Interviewer: The target is a fucose-specific lectin from leotiomyceta, possibly a single domain of it: MGWNQWALFRFSNKTYDDTLKLVFPNKGDHWGWPFADTQDSGTRNRITYDEIQDKEIGPQTSYAYGQTGKQNEWAGMEGTVDIWTKAAAGISGQKIARVYYSCPWSGKNQFTITDIASGWNVTHWGADYDGDALGSITIEEVGIRL

The starting minibinder is: DEDAQYEGWTPEDMLHNIQRRARKFQAKLAAGGPEVTPEFIRAMQEMLQRMVQALQRKIAQLQRERRQQ

Modelled complex:
């Protein structure tokens, strides 16, 4: 029951010059176990939100983490993660998007991207809004420099 | 380990988490439907109780650390 509500999020940095980081603005919004990119949601692959925040996503690379509902808990899984540029010499880091996801035990799944910063395009594909799981979702970050 | 999930969380994070889960539970009860079974209700109540116990352990841990400084 609790293992059927999951997602795998792949953040694909399509910039040539930016390093991206993931930030959890409020850990208290989250439910479920984050897990490493193995497409196996078993507890042996569990990671922490701090480990995810430690990752740097360099230009033209990707990073993925998953999140799953807990066995025998009928609460599904839920979270919010922000995408930030890493500060560089003379340039402060900036939030470029906010990602919300929900895979409830019952009902439709949700996946939305908001707060997309000026000069950025952040798109996604692969979300399954009607399935038991959200599935494997790619989020693509592109700088739009005019 | 039940407390491993809260590594790096503050008590404020944990309280917010309890409140959010409780609100979602109450909304589900109010909406009703076939998924709101006695088993579901019992599981949600037990989950919230464990979350409160985890918060209490976190607070006790932080108070002990403060006294030992």

Designer: Every structure and outcome here is computed, and none rests on a binding measurement.

Interviewer: What happens in the first trial, A4V+E35D?

Designer: The modelled interface is essentially unchanged, so the starting design remains the baseline. Both positions lie in binder loops. A4 only grazes target R46, and valine finds no steady partner. The shorter D35 keeps glutamate's hydrogen bond to target S106 but stops packing against W105, apparently at little cost.

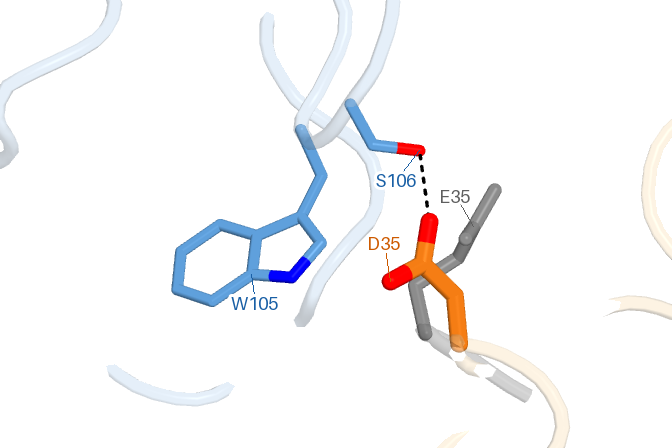
E35D beside target W105 and S106, with the old side chain gray, the new one orange and target residues blue. Dashes in these pictures mark polar contacts in a single prediction; only those that persist from model to model count as bonds in the text.

Interviewer: What about Q5P, in the binder's opening loop?

Designer: The modelled interface holds level, and Q5 stays. Proline gives up a hydrogen bond to target K70 and lays its ring against target W33, P34 and Y49, while binder K28 gains packing on target W105. The polar loss and the packing gains may cancel.

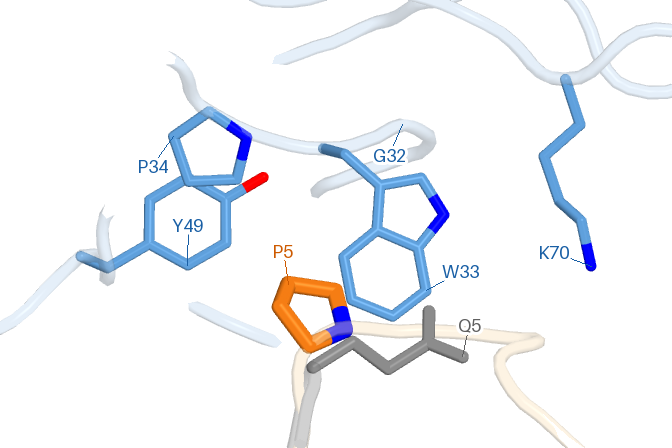
Q5P with target G32, W33, P34, Y49 and K70.

Interviewer: And H16K, in the first helix?

Designer: The modelled interface deteriorates, and the replacement is dropped. Histidine packs against target G28 and D29 and hydrogen-bonds to D29. With lysine, the binder cannot be placed reliably. A positive charge might seem a natural partner for aspartate, but the ring's shape probably matters more.

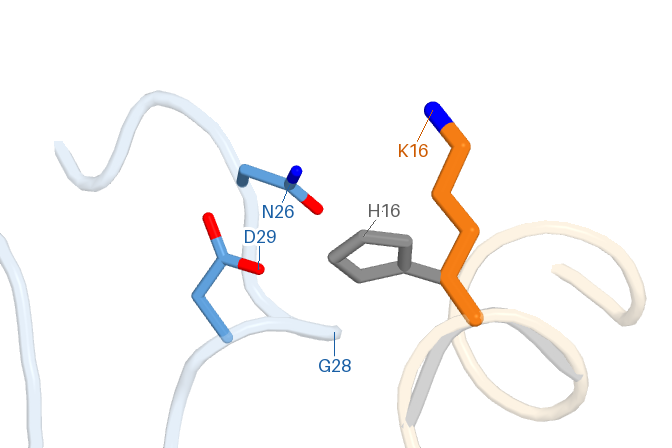
H16K near target N26, G28 and D29.

Interviewer: How does G8K+N17S fare?

Designer: It makes the modelled interface deteriorate, so the baseline stands. The backbone of loop residue G8 hydrogen-bonds to target K27, whereas lysine merely brushes target K27 and D50. In the first helix, N17 bonds to the backbone of target G28 and H30; serine, perhaps too short, keeps only the packing on G28. Either loss could be responsible.

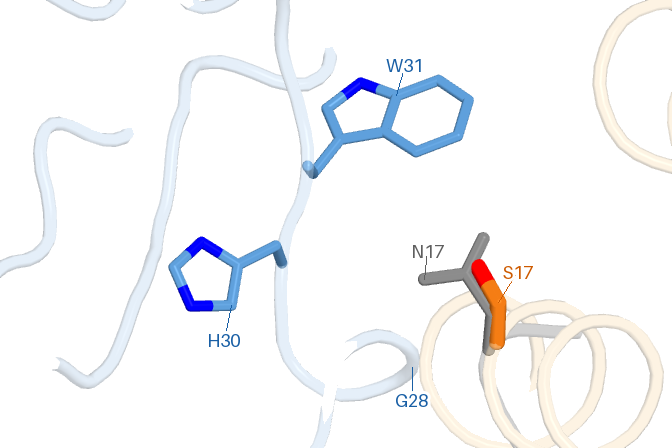
N17S with target G28, H30 and W31.

Interviewer: What does N17E+K24L do?

Designer: The modelled interface deteriorates sharply, and neither replacement is kept. No dependable pose emerges, so I can only reason from what is removed. Glutamate lacks the amide that lets N17 donate hydrogen bonds to the target backbone, and leucine cannot reproduce the salt bridge from K24, further along that helix, to target E78.

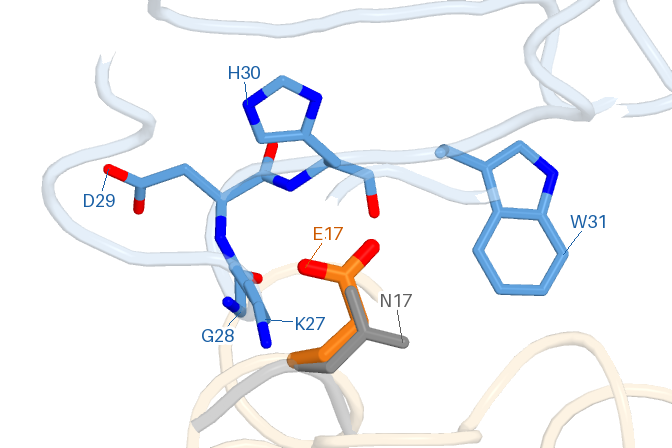
N17E, overlaid on the earlier design's pose, with target K27, G28, D29, H30 and W31.

Interviewer: Next is D13E+M47L, one replacement in each helix.

Designer: The modelled interface improves, and this becomes the baseline. E13 packs against target K27 as aspartate did. M47 touched target W31, E73 and A75, while leucine touches just W31, and binder R20 loses its salt bridge to target D29. These contacts don't explain the gain. Glutamate favors helices more than aspartate does, and leucine is less flexible than methionine, so either might steady the binder.

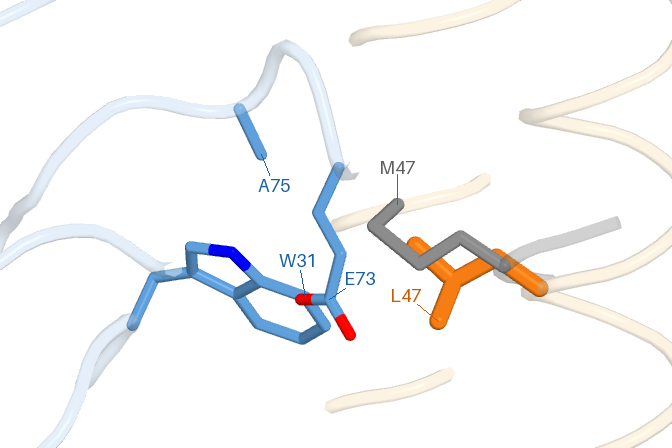
M47L among target W31, E73 and A75.

Interviewer: What comes of E35T alone?

Designer: There is no real change in the modelled interface, and E35 stays. Threonine packs against target W105 just as the baseline's glutamate does, which suggests that this loop contact needs no negative charge.

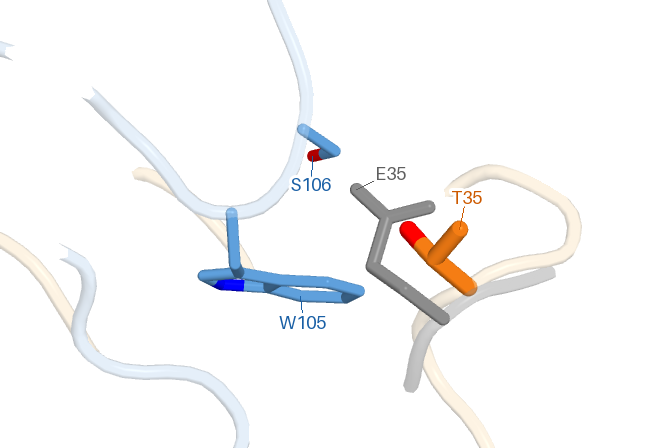
E35T next to target W105 and S106.

Interviewer: And G8N+F40Y?

Designer: A large deterioration of the modelled interface rules this pair out. N8 keeps the backbone hydrogen bond to target K27, and Y40, in the second helix, packs on target W74 and W105 like phenylalanine. Binder E13 gains a salt bridge to target K27, while binder E7 leaves target T48. Such modest shifts hardly account for the result. The loop may need glycine's flexibility, or the tryptophans may accommodate a hydroxyl poorly.

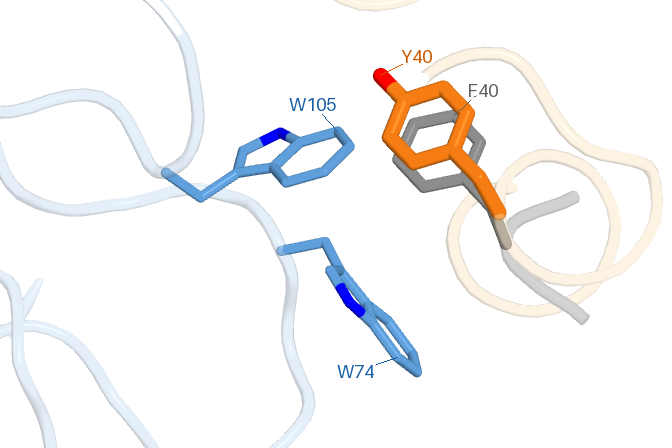
F40Y with target W74 and W105.

Interviewer: Where does E13Q+R21E lead?

Designer: The modelled interface deteriorates severely, with no trustworthy placement of the binder, and the baseline is retained. Glutamine removes a negative charge beside target K27. In the same helix, R21 lay against target W31, and glutamate there puts an acid near target E78. Both are plausible causes, and this trial cannot separate them.

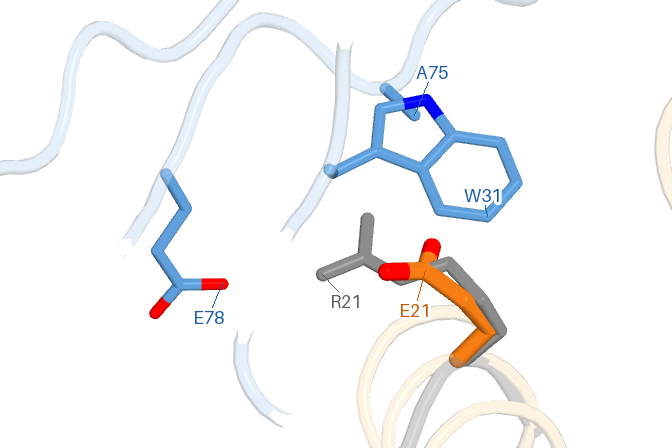
R21E, superimposed on the earlier design's pose, with target W31, A75 and E78.

Interviewer: What about the loop replacements A4G+E35V?

Designer: They leave the modelled interface about where it was and aren't carried forward. Glycine, like alanine, scarcely reaches target W33. Valine takes over the packing on target W105, another sign that position 35 is tolerant. A salt bridge appears between binder R50 and target E73, without any evident overall benefit.

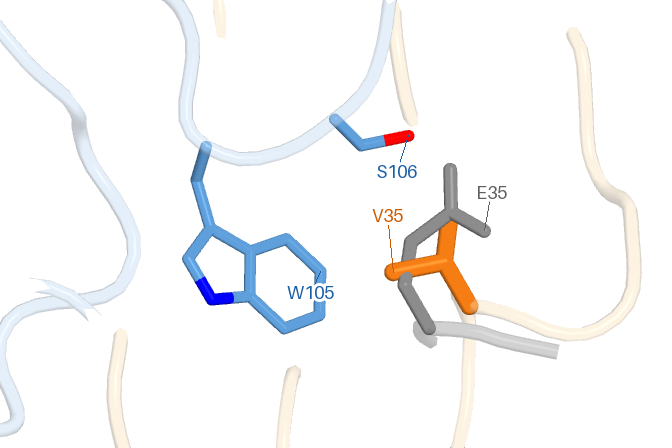
E35V beside target W105 and S106.

Interviewer: How about E13I+E35Q?

Designer: The modelled interface deteriorates greatly, and both are discarded. The pose is too uncertain to read contacts from. Since position 35 has accepted several side chains, I suspect isoleucine, which puts a branched, uncharged group where glutamate met target K27. Neither replacement is tested alone, though.

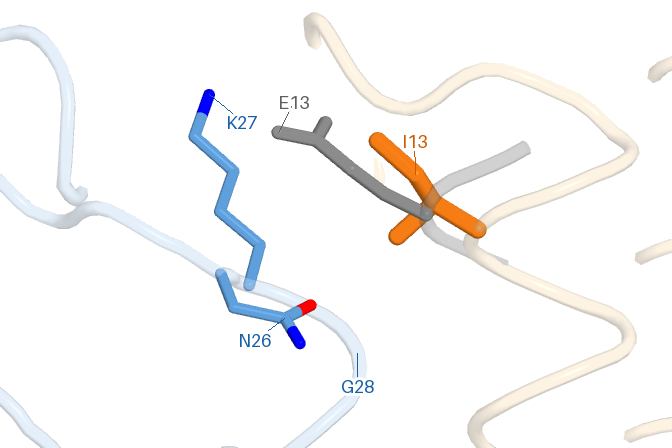
E13I near target N26, K27 and G28.

Interviewer: What does R21D do by itself?

Designer: It causes a steep deterioration of the modelled interface, so R21 stays. No convincing pose remains, and here one replacement is responsible. Arginine's long chain and flat, positive tip suit the ring of target W31. Aspartate is probably too short to cover that ring, and may be repelled by target E78.

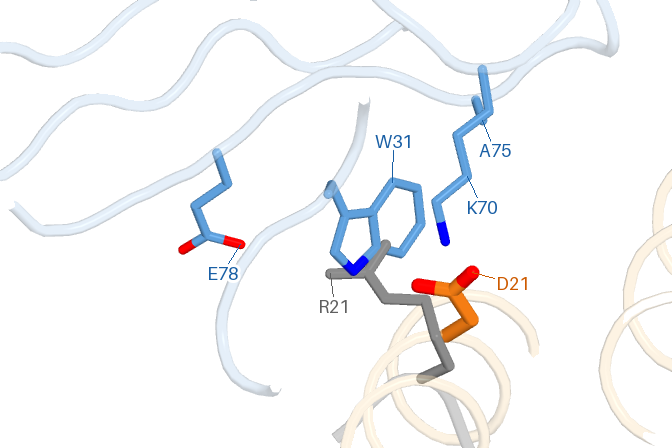
R21D with target W31, K70, A75 and E78.

Interviewer: And H16Y+E35G?

Designer: The modelled interface deteriorates markedly, and the baseline is unchanged. Tyrosine preserves histidine's packing on target N26, G28 and D29, and the hydrogen bond to D29. Glycine has no side chain to offer target W105. Binder Q5 also leaves target W33, and binder R20 leaves target D29. The larger ring might displace its neighbors, or glycine might loosen the loop between the helices.

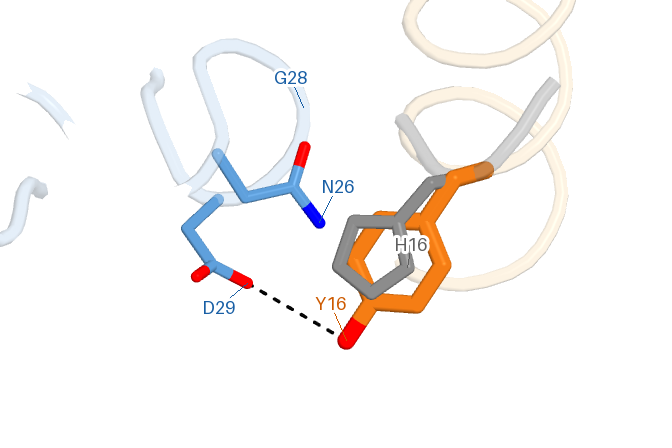
H16Y against target N26, G28 and D29.

Interviewer: What happens with R21E+K24R?

Designer: The modelled interface deteriorates, so the pair is set aside. R24 maintains lysine's salt bridge to target E78, but E21 only skims target W31 and A75. Binder F40 loses target W105, although binder R20 gains a hydrogen bond to the backbone of target D29. Reduced cover of W31 is a likely cause, consistent with the other acidic replacements at 21.

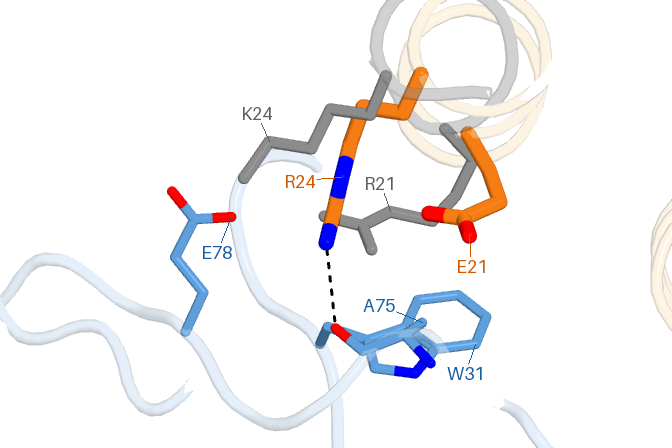
R21E+K24R with target W31, A75 and E78.

Interviewer: What is the result of E35V+M51I?

Designer: Here the modelled interface deteriorates, and neither is adopted. V35 now hardly meets target W105. In the second helix, M51 reached target W31, while isoleucine makes no lasting contact. Binder N17 and L47 also lose that tryptophan, and binder R20 and K24 meet it instead. Valine was tolerated earlier, which points tentatively to the loss of methionine's reach.

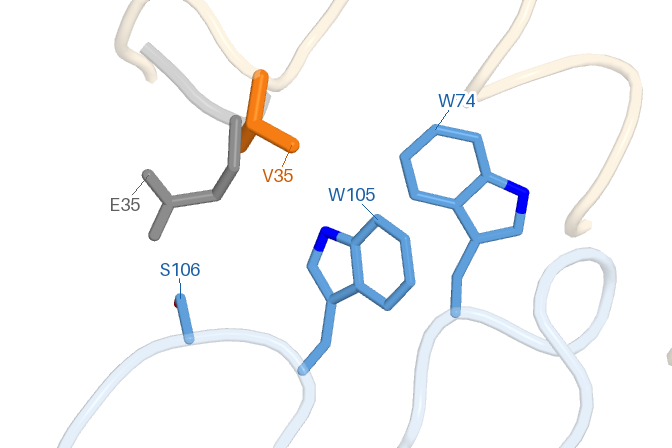
E35V with target W74, W105 and S106.

Interviewer: And K28T+M51Y?

Designer: The modelled interface deteriorates, leaving the baseline in place. K28, in the first helix, only grazed target S106, and threonine has no steady contact. Y51 trades packing on target W31 for a hydrogen bond to target E73, and binder L47 loses W31 too. Binder R20 adds a salt bridge and a hydrogen bond to target D29, and binder R21 bonds to the backbone of target E73. These polar gains seemingly cannot repay the lost tryptophan packing.

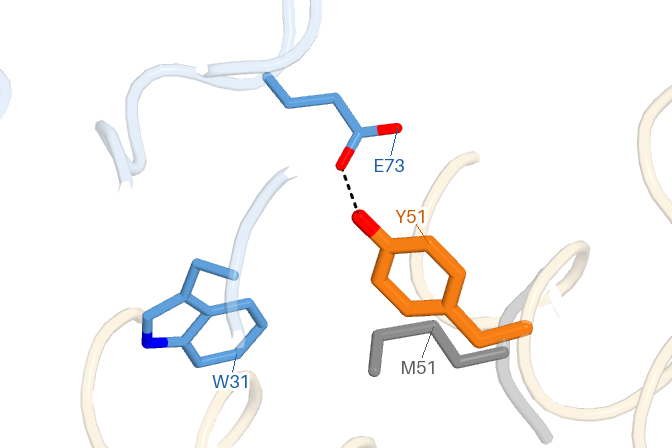
M51Y near target W31 and E73.

Interviewer: What does Q5P+E46A give?

Designer: The modelled interface improves, making this the new baseline. Q5 packed on target W33 alone, whereas proline spans W31, G32 and W33. Nearby, the backbone of binder E2 bonds to target K70, binder A4 meets target W31, and binder W9 meets target H30, though binder H16 stops packing on target D29. Position 46, in the second helix, has no steady target contact either way. Proline may seat the loop better, but it was neutral in the starting design, so E46A or the earlier replacements may contribute.

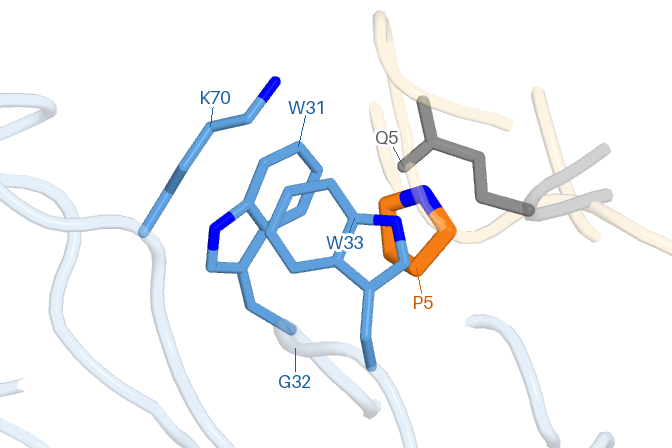
Q5P with target W31, G32, W33 and K70.

Interviewer: And A4L, next to that proline?

Designer: This improves the modelled interface, and leucine joins the baseline. Its own contacts don't explain why: alanine packed on target W31, while leucine only brushes W31 and W33. Binder D3 gains a salt bridge to target K70 as binder E2 loses its bond there. Binder H16 gains packing on target N26 and D29, and binder R50 loses its bridge to target E73. The benefit may come indirectly, from a shift of the loop.

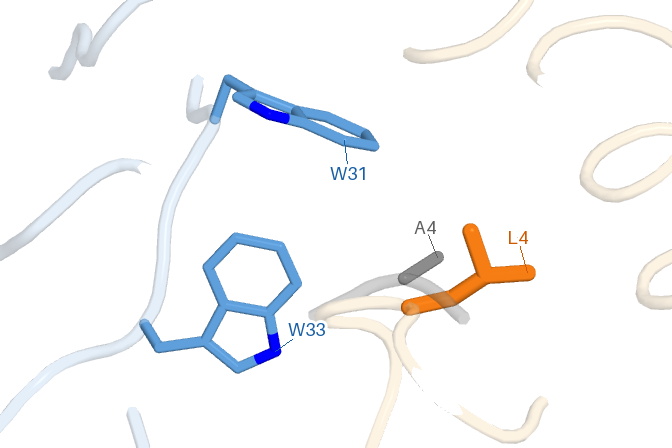
A4L beside target W31 and W33.

Interviewer: What follows from H16Q?

Designer: The modelled interface deteriorates, so histidine stays. H16 packs across target N26, G28 and D29 and hydrogen-bonds to D29. Glutamine loses the bond and makes only glancing contact with N26 and G28. As with lysine, a flexible chain seems a poor substitute for the compact ring.

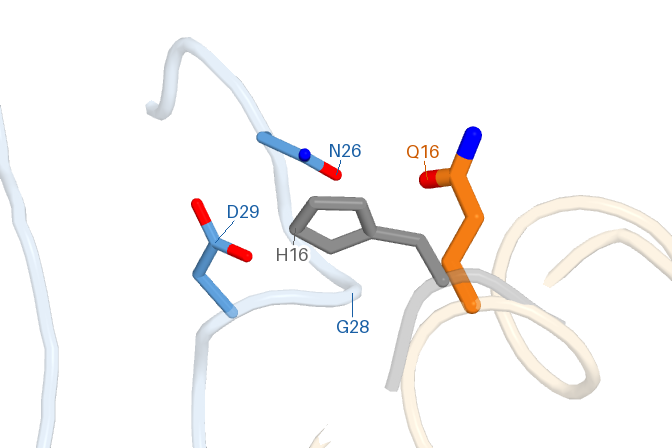
H16Q with target N26, G28 and D29.

Interviewer: Which design is best overall?

Designer: The one carrying A4L+Q5P+D13E+E46A+M47L. Its modelled interface is greatly improved over the start and is predicted with confidence. Its sequence is: DEDLPYEGWTPEEMLHNIQRRARKFQAKLAAGGPEVTPEFIRAMQALLQRMVQALQRKIAQLQRERRQQ

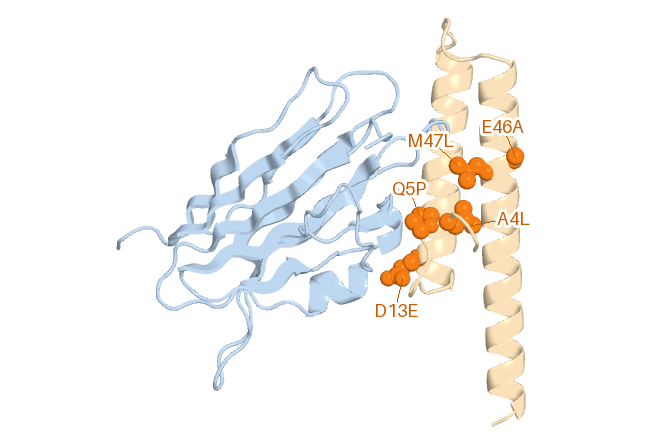
The whole final complex, with the target pale blue, the binder pale orange and side chains that differ from the start as orange spheres.

Interviewer: What does this target want from a binder?

Designer: The predictions favor surrounding target W31 with binder P5, N17, R21, L47 and M51. That means a long, positive side chain at 21 and nonpolar ones at 47 and 51, with methionine's reach apparently useful. The target's stretch from N26 to H30 is best met by histidine at 16, asparagine's backbone-bonding amide at 17, glycine at 8 and tryptophan at 9.

They also favor complementary charges: binder R20, R21 and K24 toward target E78, binder D3 toward target K70, and glutamate at 13 beside target K27. Binder F40 covers target W74 and W105, while position 35 tolerates aspartate, threonine or valine. Leucine at 4 appears to help indirectly.

The clearest things to avoid are aspartate at 21 and lysine or glutamine at 16, each unfavorable alone. Paired replacements give less certain warnings against glutamate at 21, removing the acid at 13, replacing G8, N17 or F40, and trading packing on target W31 for extra polar contacts.